User: The target is the putative Se/S carrier protein-like domain-containing protein from Bacillota.

Target sequence: MATEDCVIIFPNITYAMKFERKIKETNISVKMIPVPRSISSSCGVCGKFDCANETEIEKLCQEADVRHDGIYRVYKEK

Starting antibody Fv: VH: EVQLLESGGGLVQPGGSLRLSCAASGFDIEYADMMWVRQAPGKGLEWVSGISGEGDSTVYADSVKGRFTISRDNSKNTLYLQMNSLRAEDTAVYYCAYKSIPRSTRSGFDIWGQGTMVTVSS VL: DIQMTQSPSTLSASVGDRVTITCRASQSIFIYLAWYQQKPGKAPKLLIYKASNLQSGVPSRFSGSGSGTEFTLTISSLQPDDFATYYCQQNSDGYTFGQGTKVEIK

Here is the predicted structure of the unmutated complex.
Amino acid sequence: MATEDCVIIFPNITYAMKFERKIKETNISVKMIPVPRSISSSCGVCGKFDCANETEIEKLCQEADVRHDGIYRVYKEK
Amino acid sequence: EVQLLESGGGLVQPGGSLRLSCAASGFDIEYADMMWVRQAPGKGLEWVSGISGEGDSTVYADSVKGRFTISRDNSKNTLYLQMNSLRAEDTAVYYCAYKSIPRSTRSGFDIWGQGTMVTVSS
Amino acid sequence: DIQMTQSPSTLSASVGDRVTITCRASQSIFIYLAWYQQKPGKAPKLLIYKASNLQSGVPSRFSGSGSGTEFTLTISSLQPDDFATYYCQQNSDGYTFGQGTKVEIK
């Protein structure tokens, strides 16, 4: 099954670290990576995950009070 | 500057066909989330169809499923709506719309065209 | 299709009034709801996305809330520019709109 990758972007490293701590308490597979240039030219760390988990990720952020700056699709370039 | 311009509206008889175009400027429509929305005179907004993502994932409202086809031609930077088996209730102004925040999954549709009028009458 | 029901259909108000418009979904859409404003002869304008996020350039007197099946748009102090028709739109499965709420001068 072909799946899309998504990234979640944070206002600062503090929220990114809070997110990482909270996601480790779950079974959701997330990889913390540098923010892709296709999404933003600013430096930072974001969480990469299968887009099928978007709603569960958003719910976790609301429940744990993790502020974020949105979820974006990431397409592979050739 | 980002703009959308619809065209191809007009008068058509019931059972007829029409193809609407939505020419985009100021951004590439490849991978963009876009939709068609219609509004009958004096009535509310009605979603018609959407297209999103790599591979052009499409979705249709129940009222047009099987009769309308959404597509885009990236080389012409243009979104299309092929309307077949037209009925009087399809009479409306047709808008195209775009999410200007690139790749965002859940932002809203903030860029709209001015609309093109489709009249289905015998 | 997910059905969106707005109330009221028409609302009369004066400048300065607090205005509340509600929108109900036929099934849970979590927070995937947007609000639009439309004036006669113009395309809709996005106000709110993801239930409570204010679109850039929209005045702070507009706010949104809700989750699941019930959502509200609030205008804290109505201004002359705010007399218009308002639509909710779900973005959970497709992009269906509510039937609209017309805000008229009292």

All structures and binding effects here are computed predictions, not experimental measurements.

With each chain numbered sequentially and the starting design as the reference, what does light F30S do?

Expert: Light F30S comes out far behind in the prediction. This CDR-L1 phenylalanine lies against T55, E58, K59 and Q62 on a target helix. With serine, no reliable binding arrangement emerges, suggesting that the ring's broad surface matters.

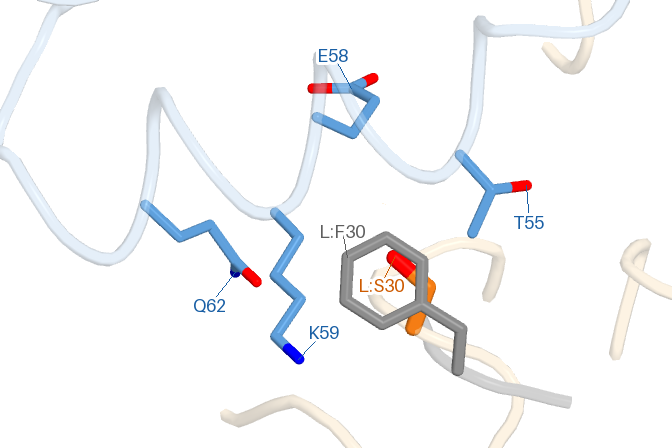
Light F30S is shown with the old side chain gray, the new one orange, and target T55, E58, K59 and Q62 blue. Each close-up shows one of several predicted models, with close polar atoms joined by dashes; the text counts only contacts that most of the models share.

User: What about light Y32R, in the same loop?

Expert: The calculation strongly disfavors light Y32R. Tyrosine hydrogen-bonds to target T55. Arginine can donate hydrogen bonds too, but it is flexible and charged, and the antibody's placement becomes uncertain.

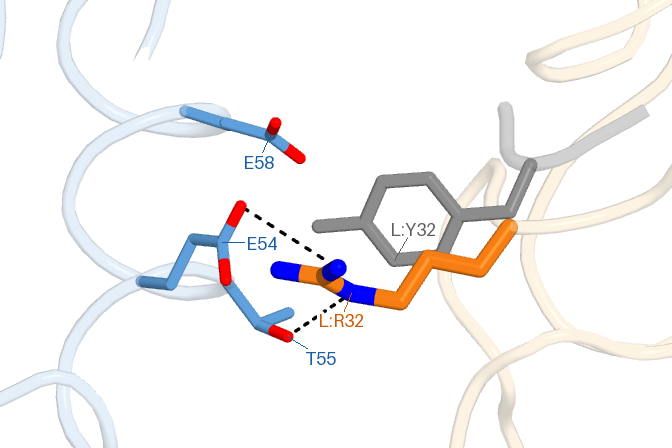
Light Y32R is shown with target E54, T55 and E58.

User: How does heavy R103V fare in CDR-H3?

Expert: It is predicted to destabilize the complex greatly. Arginine touches target I39 and Y75, while its backbone hydrogen-bonds to that of target R73. Valine instead pairs with target I71 and touches Y72, and neighboring contacts rearrange. The loop appears to slip along the target strand.

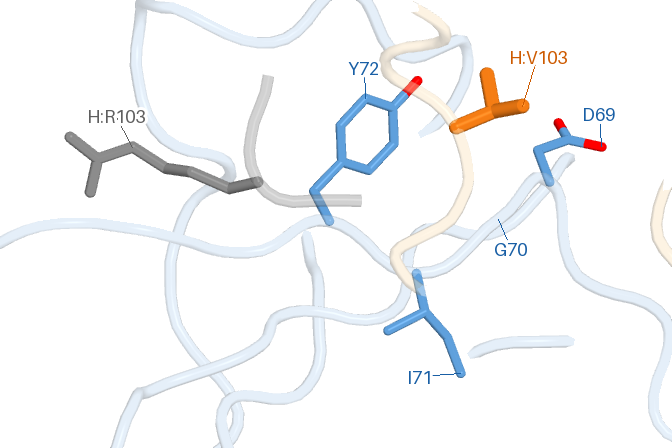
Heavy R103V is shown near target D69 through Y72, with the old binder overlaid on the new pose.

User: And heavy E54P, in CDR-H2?

Expert: This mutation is predicted to be tolerated, without displacing the reference. Proline rests against target Y75 as glutamate does, so that contact seems not to need a negative charge.

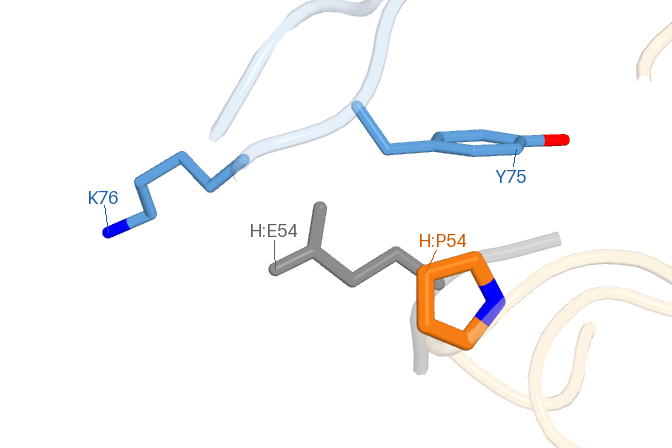
Heavy E54P appears beside target Y75 and K76.

User: What happens when light D93R reverses a charge in CDR-L3?

Expert: It comes out about level in the prediction, and the reference stays. Neither residue makes lasting contact with the target. Elsewhere, heavy I101 meets target Y72 and heavy R103 leaves target I39, with little apparent net effect.

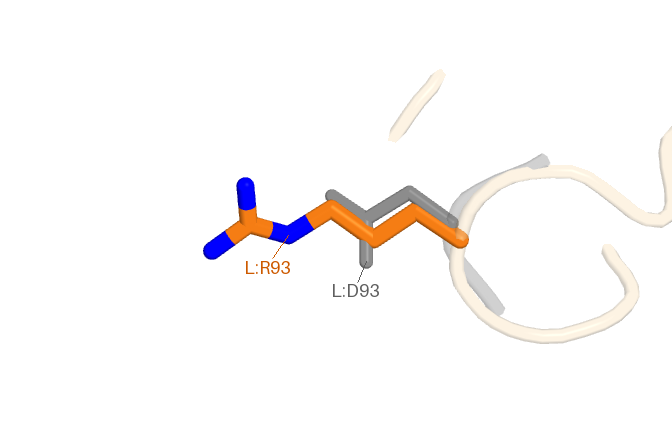
Light D93R is shown with no target residue near enough to draw.

User: What does heavy R106N do in CDR-H3?

Expert: That variant is expected to be a much weaker binder. Arginine lies against target E54 and forms a salt bridge with it, whereas the short, neutral asparagine only grazes it. Heavy R103 also loses target I39 and Y75, and heavy S104 loses target Y72, so the arginine may help seat the whole loop.

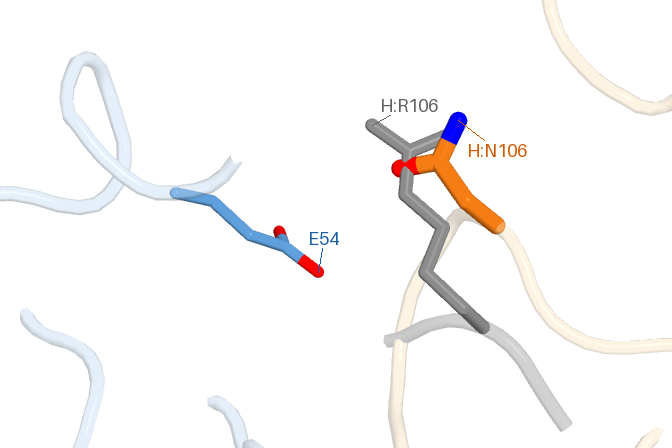
Heavy R106N appears with target E54.

User: Back in CDR-L1, how about light F30Q?

Expert: Light F30Q is predicted to be highly damaging. The ring's contacts along the target helix give way to a poorly defined complex. Glutamine is longer than serine, but reach alone apparently cannot replace a flat, nonpolar face.

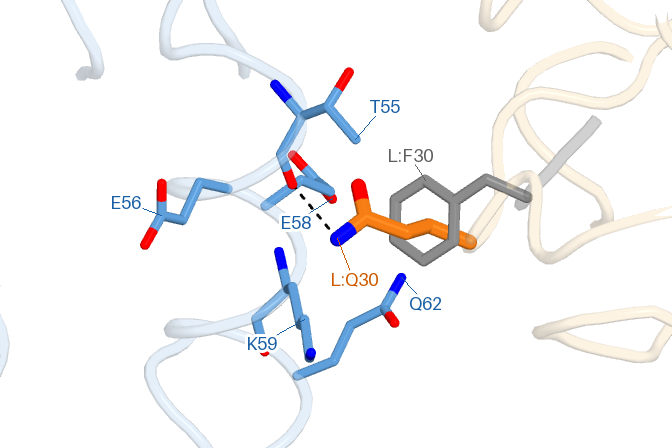
Light F30Q is shown with target T55, E56, E58, K59 and Q62.

User: And light F30T?

Expert: It too is heavily disfavored by the calculation. No dependable docking is found, and threonine is probably too small to span target T55 to Q62 as phenylalanine does.

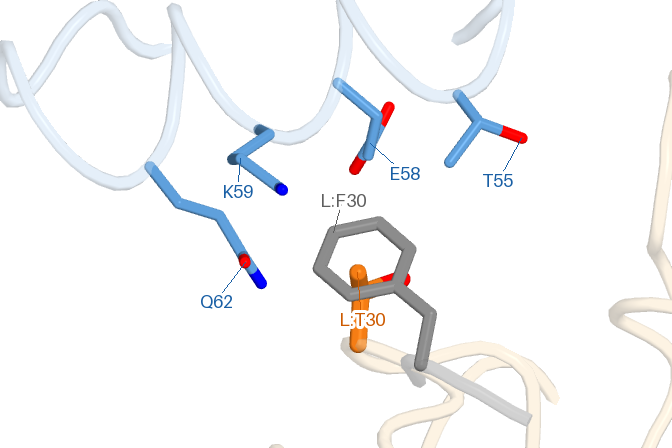
Light F30T appears near target T55, E58, K59 and Q62.

User: How does the trial of light Y32Q go?

Expert: The prediction puts it far behind. Glutamine could in principle replace tyrosine's hydrogen bond to target T55, yet the binding mode is unresolved. A polar group alone seems insufficient.

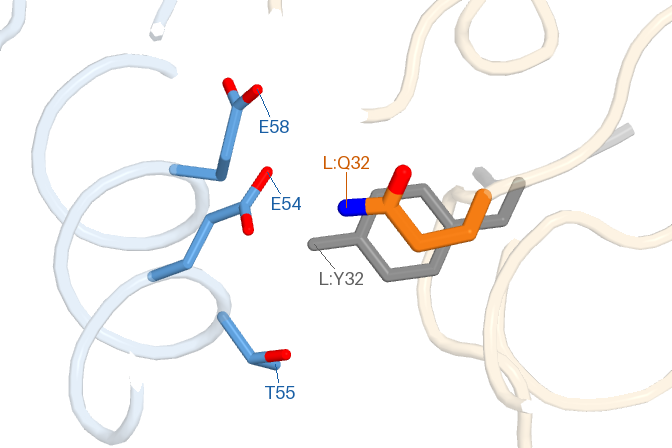
Light Y32Q is drawn with target E54, T55 and E58.

User: What about heavy R106E?

Expert: Heavy R106E is predicted to destabilize the complex. Glutamate touches target I71, but replaces the salt bridge with a negative charge near target E54 and E58, which likely repel it. Heavy T105 also loses its packing against target E54. The contacts do not clearly explain why this costs less than asparagine.

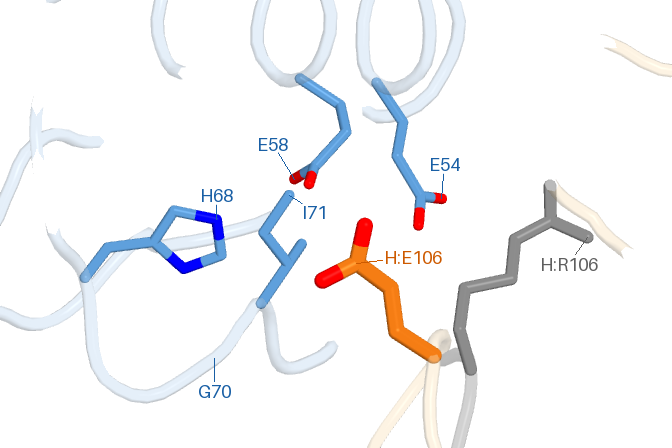
Heavy R106E is shown among target E54, E58, H68, G70 and I71.

User: And heavy E54Q?

Expert: The calculation neither favors nor disfavors it, so the reference stands. Glutamine keeps the contact with target Y75, again suggesting that charge matters little here.

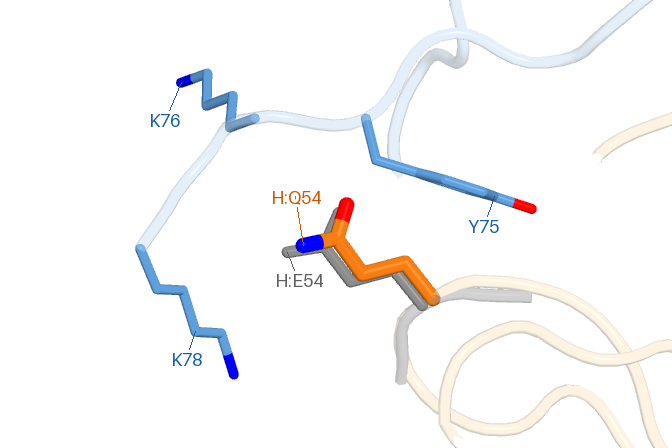
Heavy E54Q appears with target Y75, K76 and K78.

User: What does light F30L do?

Expert: A much weaker binder is expected from light F30L. Leucine is hydrophobic like phenylalanine, yet the antibody can no longer be placed with confidence. The target helix seems to need the ring's size or shape as well.

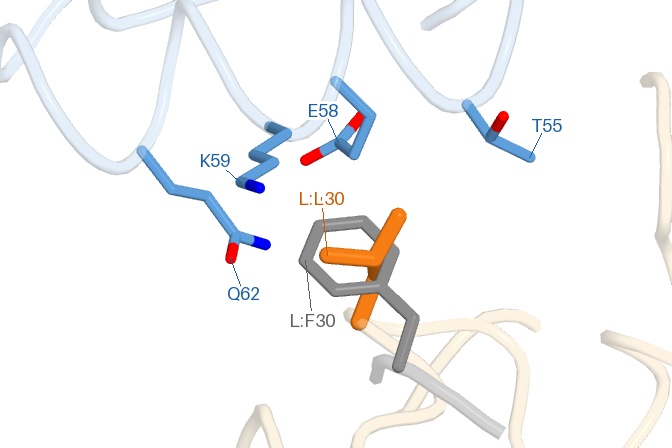
Light F30L is drawn beside target T55, E58, K59 and Q62.

User: How about heavy T105N, in CDR-H3?

Expert: It comes out behind in the prediction. Threonine nestles against target E54, I71 and Y72, with side-chain hydrogen bonds to E54 and the I71 backbone. Asparagine keeps the E54 bond and the backbone pairing with I71, and adds a bond to target R73. However, it loses the side-chain bond to I71 and the packing against I71 and Y72, which probably outweighs the gain.

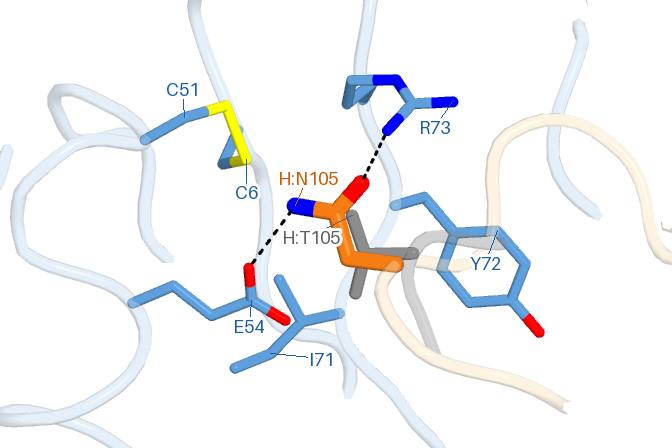
Heavy T105N is shown with target residues including E54, I71, Y72 and R73.

User: What happens with heavy R103N?

Expert: Heavy R103N is predicted to be tolerated, leaving the reference unchanged. Asparagine gives up arginine's contacts with target I39 and Y75, while heavy I101 picks up target Y72. The backbone bond to target R73 survives, which may be why it fares better than valine.

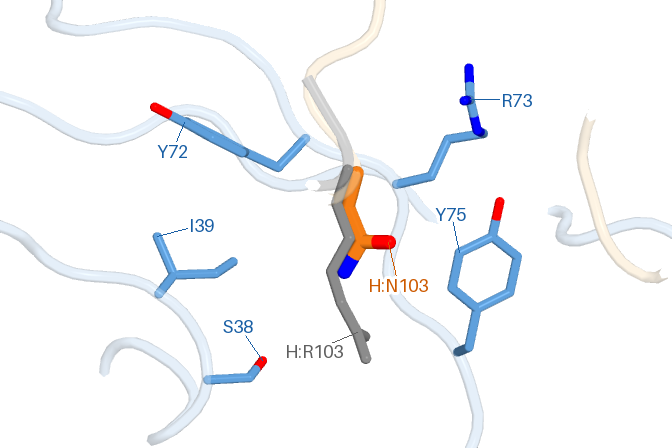
Heavy R103N appears among target S38, I39, Y72, R73 and Y75.

User: And light Y32K?

Expert: Severe destabilization is predicted for light Y32K. The tyrosine that bonds to target T55 is gone, and no trustworthy arrangement remains. Lysine, arginine and glutamine all lack its rigid ring, which may position the bonding group.

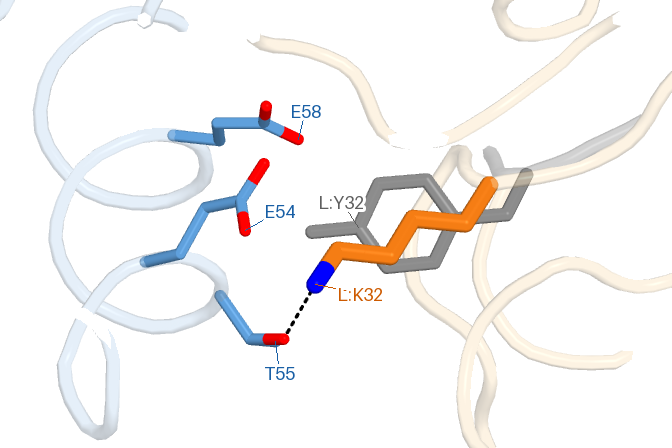
Light Y32K is shown near target E54, T55 and E58.

User: What does heavy S104L do in CDR-H3?

Expert: Heavy S104L is favored by the calculation and becomes the reference. Serine touches target Y72, whereas leucine covers both G70 and Y72, and heavy R103 gains packing against target R73. Because glycine has no side chain, it plausibly leaves room beside the tyrosine for a larger nonpolar group.

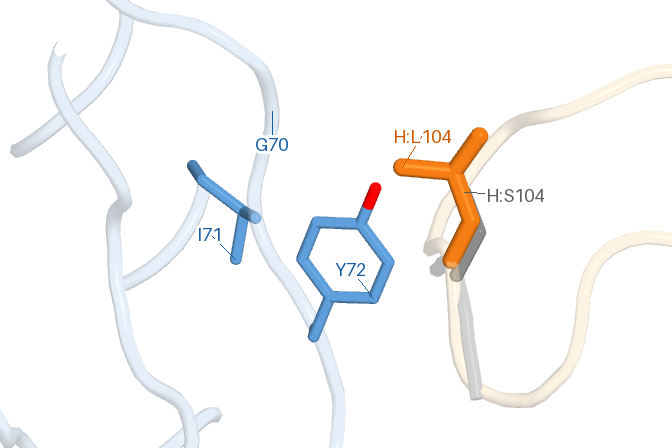
Heavy S104L appears with target G70, I71 and Y72.

User: With that mutation carried forward, how does heavy R103L fare?

Expert: It is predicted to be advantageous, and the double mutant becomes the reference. Arginine here touches target Y72, R73 and Y75. Leucine retains the latter two and the backbone bond to R73, while heavy I101 takes up Y72 and heavy Y31 gains a backbone hydrogen bond to R73. Unlike valine, leucine does not branch next to the backbone, which may let it add nonpolar surface without shifting the loop.

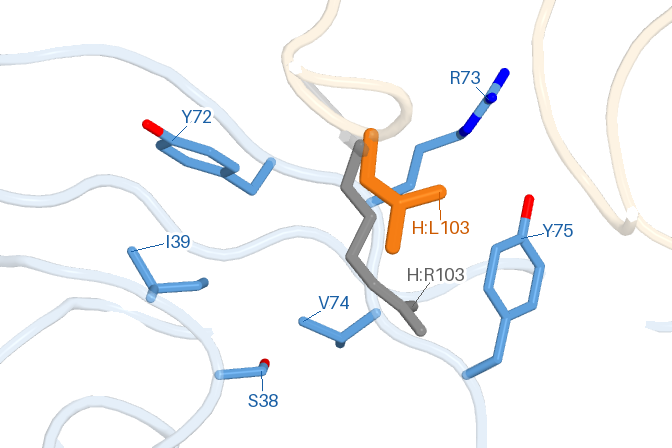
Heavy R103L is drawn with target S38, I39 and Y72 through Y75.

User: And heavy R106P on that reference?

Expert: Heavy R106P falls far behind in the prediction and is not kept. Proline cannot form the salt bridge to target E54 and may also distort the loop, though the modelled complex is too uncertain to tell.

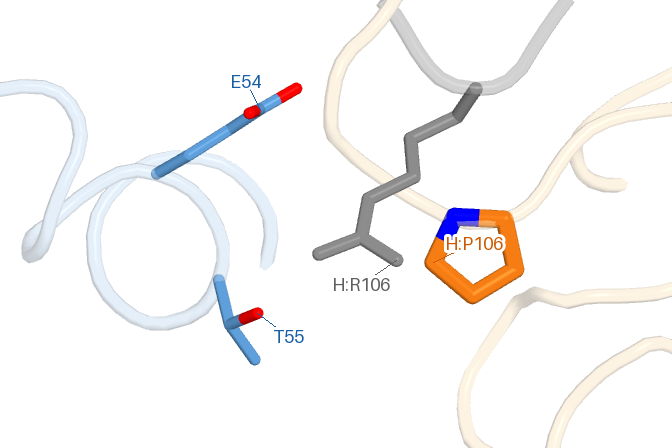
Heavy R106P appears beside target E54 and T55.

User: Which design is best overall?

Expert: The one with heavy S104L and R103L, which is expected to be a much stronger binder than the start and has a confidently predicted interface.

Its sequence: VH: EVQLLESGGGLVQPGGSLRLSCAASGFDIEYADMMWVRQAPGKGLEWVSGISGEGDSTVYADSVKGRFTISRDNSKNTLYLQMNSLRAEDTAVYYCAYKSIPLLTRSGFDIWGQGTMVTVSS VL: DIQMTQSPSTLSASVGDRVTITCRASQSIFIYLAWYQQKPGKAPKLLIYKASNLQSGVPSRFSGSGSGTEFTLTISSLQPDDFATYYCQQNSDGYTFGQGTKVEIK

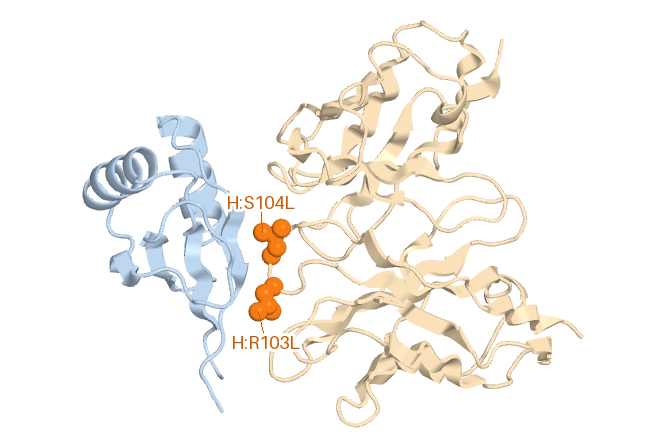
The final complex is shown with the target pale blue, the binder pale orange and the mutated side chains as orange spheres.

User: What does this target want from a binder?

Expert: Along the target strand from G70 to R73, the predictions favor backbone pairing through heavy positions 103 and 105, with leucines at heavy 103 and 104 for nonpolar packing. Threonine at heavy 105 links that strand to target E54. Heavy Y31, I101 and the salt bridge from heavy D33 to target R73 add contacts, though no trial tests them.

On the target helix, they favor aromatic light F30 and Y32, plus positive charges facing the glutamates: heavy R106 at target E54 and the untested light K50 at target E58.

Heavy 54 and light 93 tolerate the substitutions tried. The predictions argue against removing either of those light-chain rings, replacing heavy R106 with a neutral or acidic residue, or placing valine at heavy 103 or asparagine at heavy 105.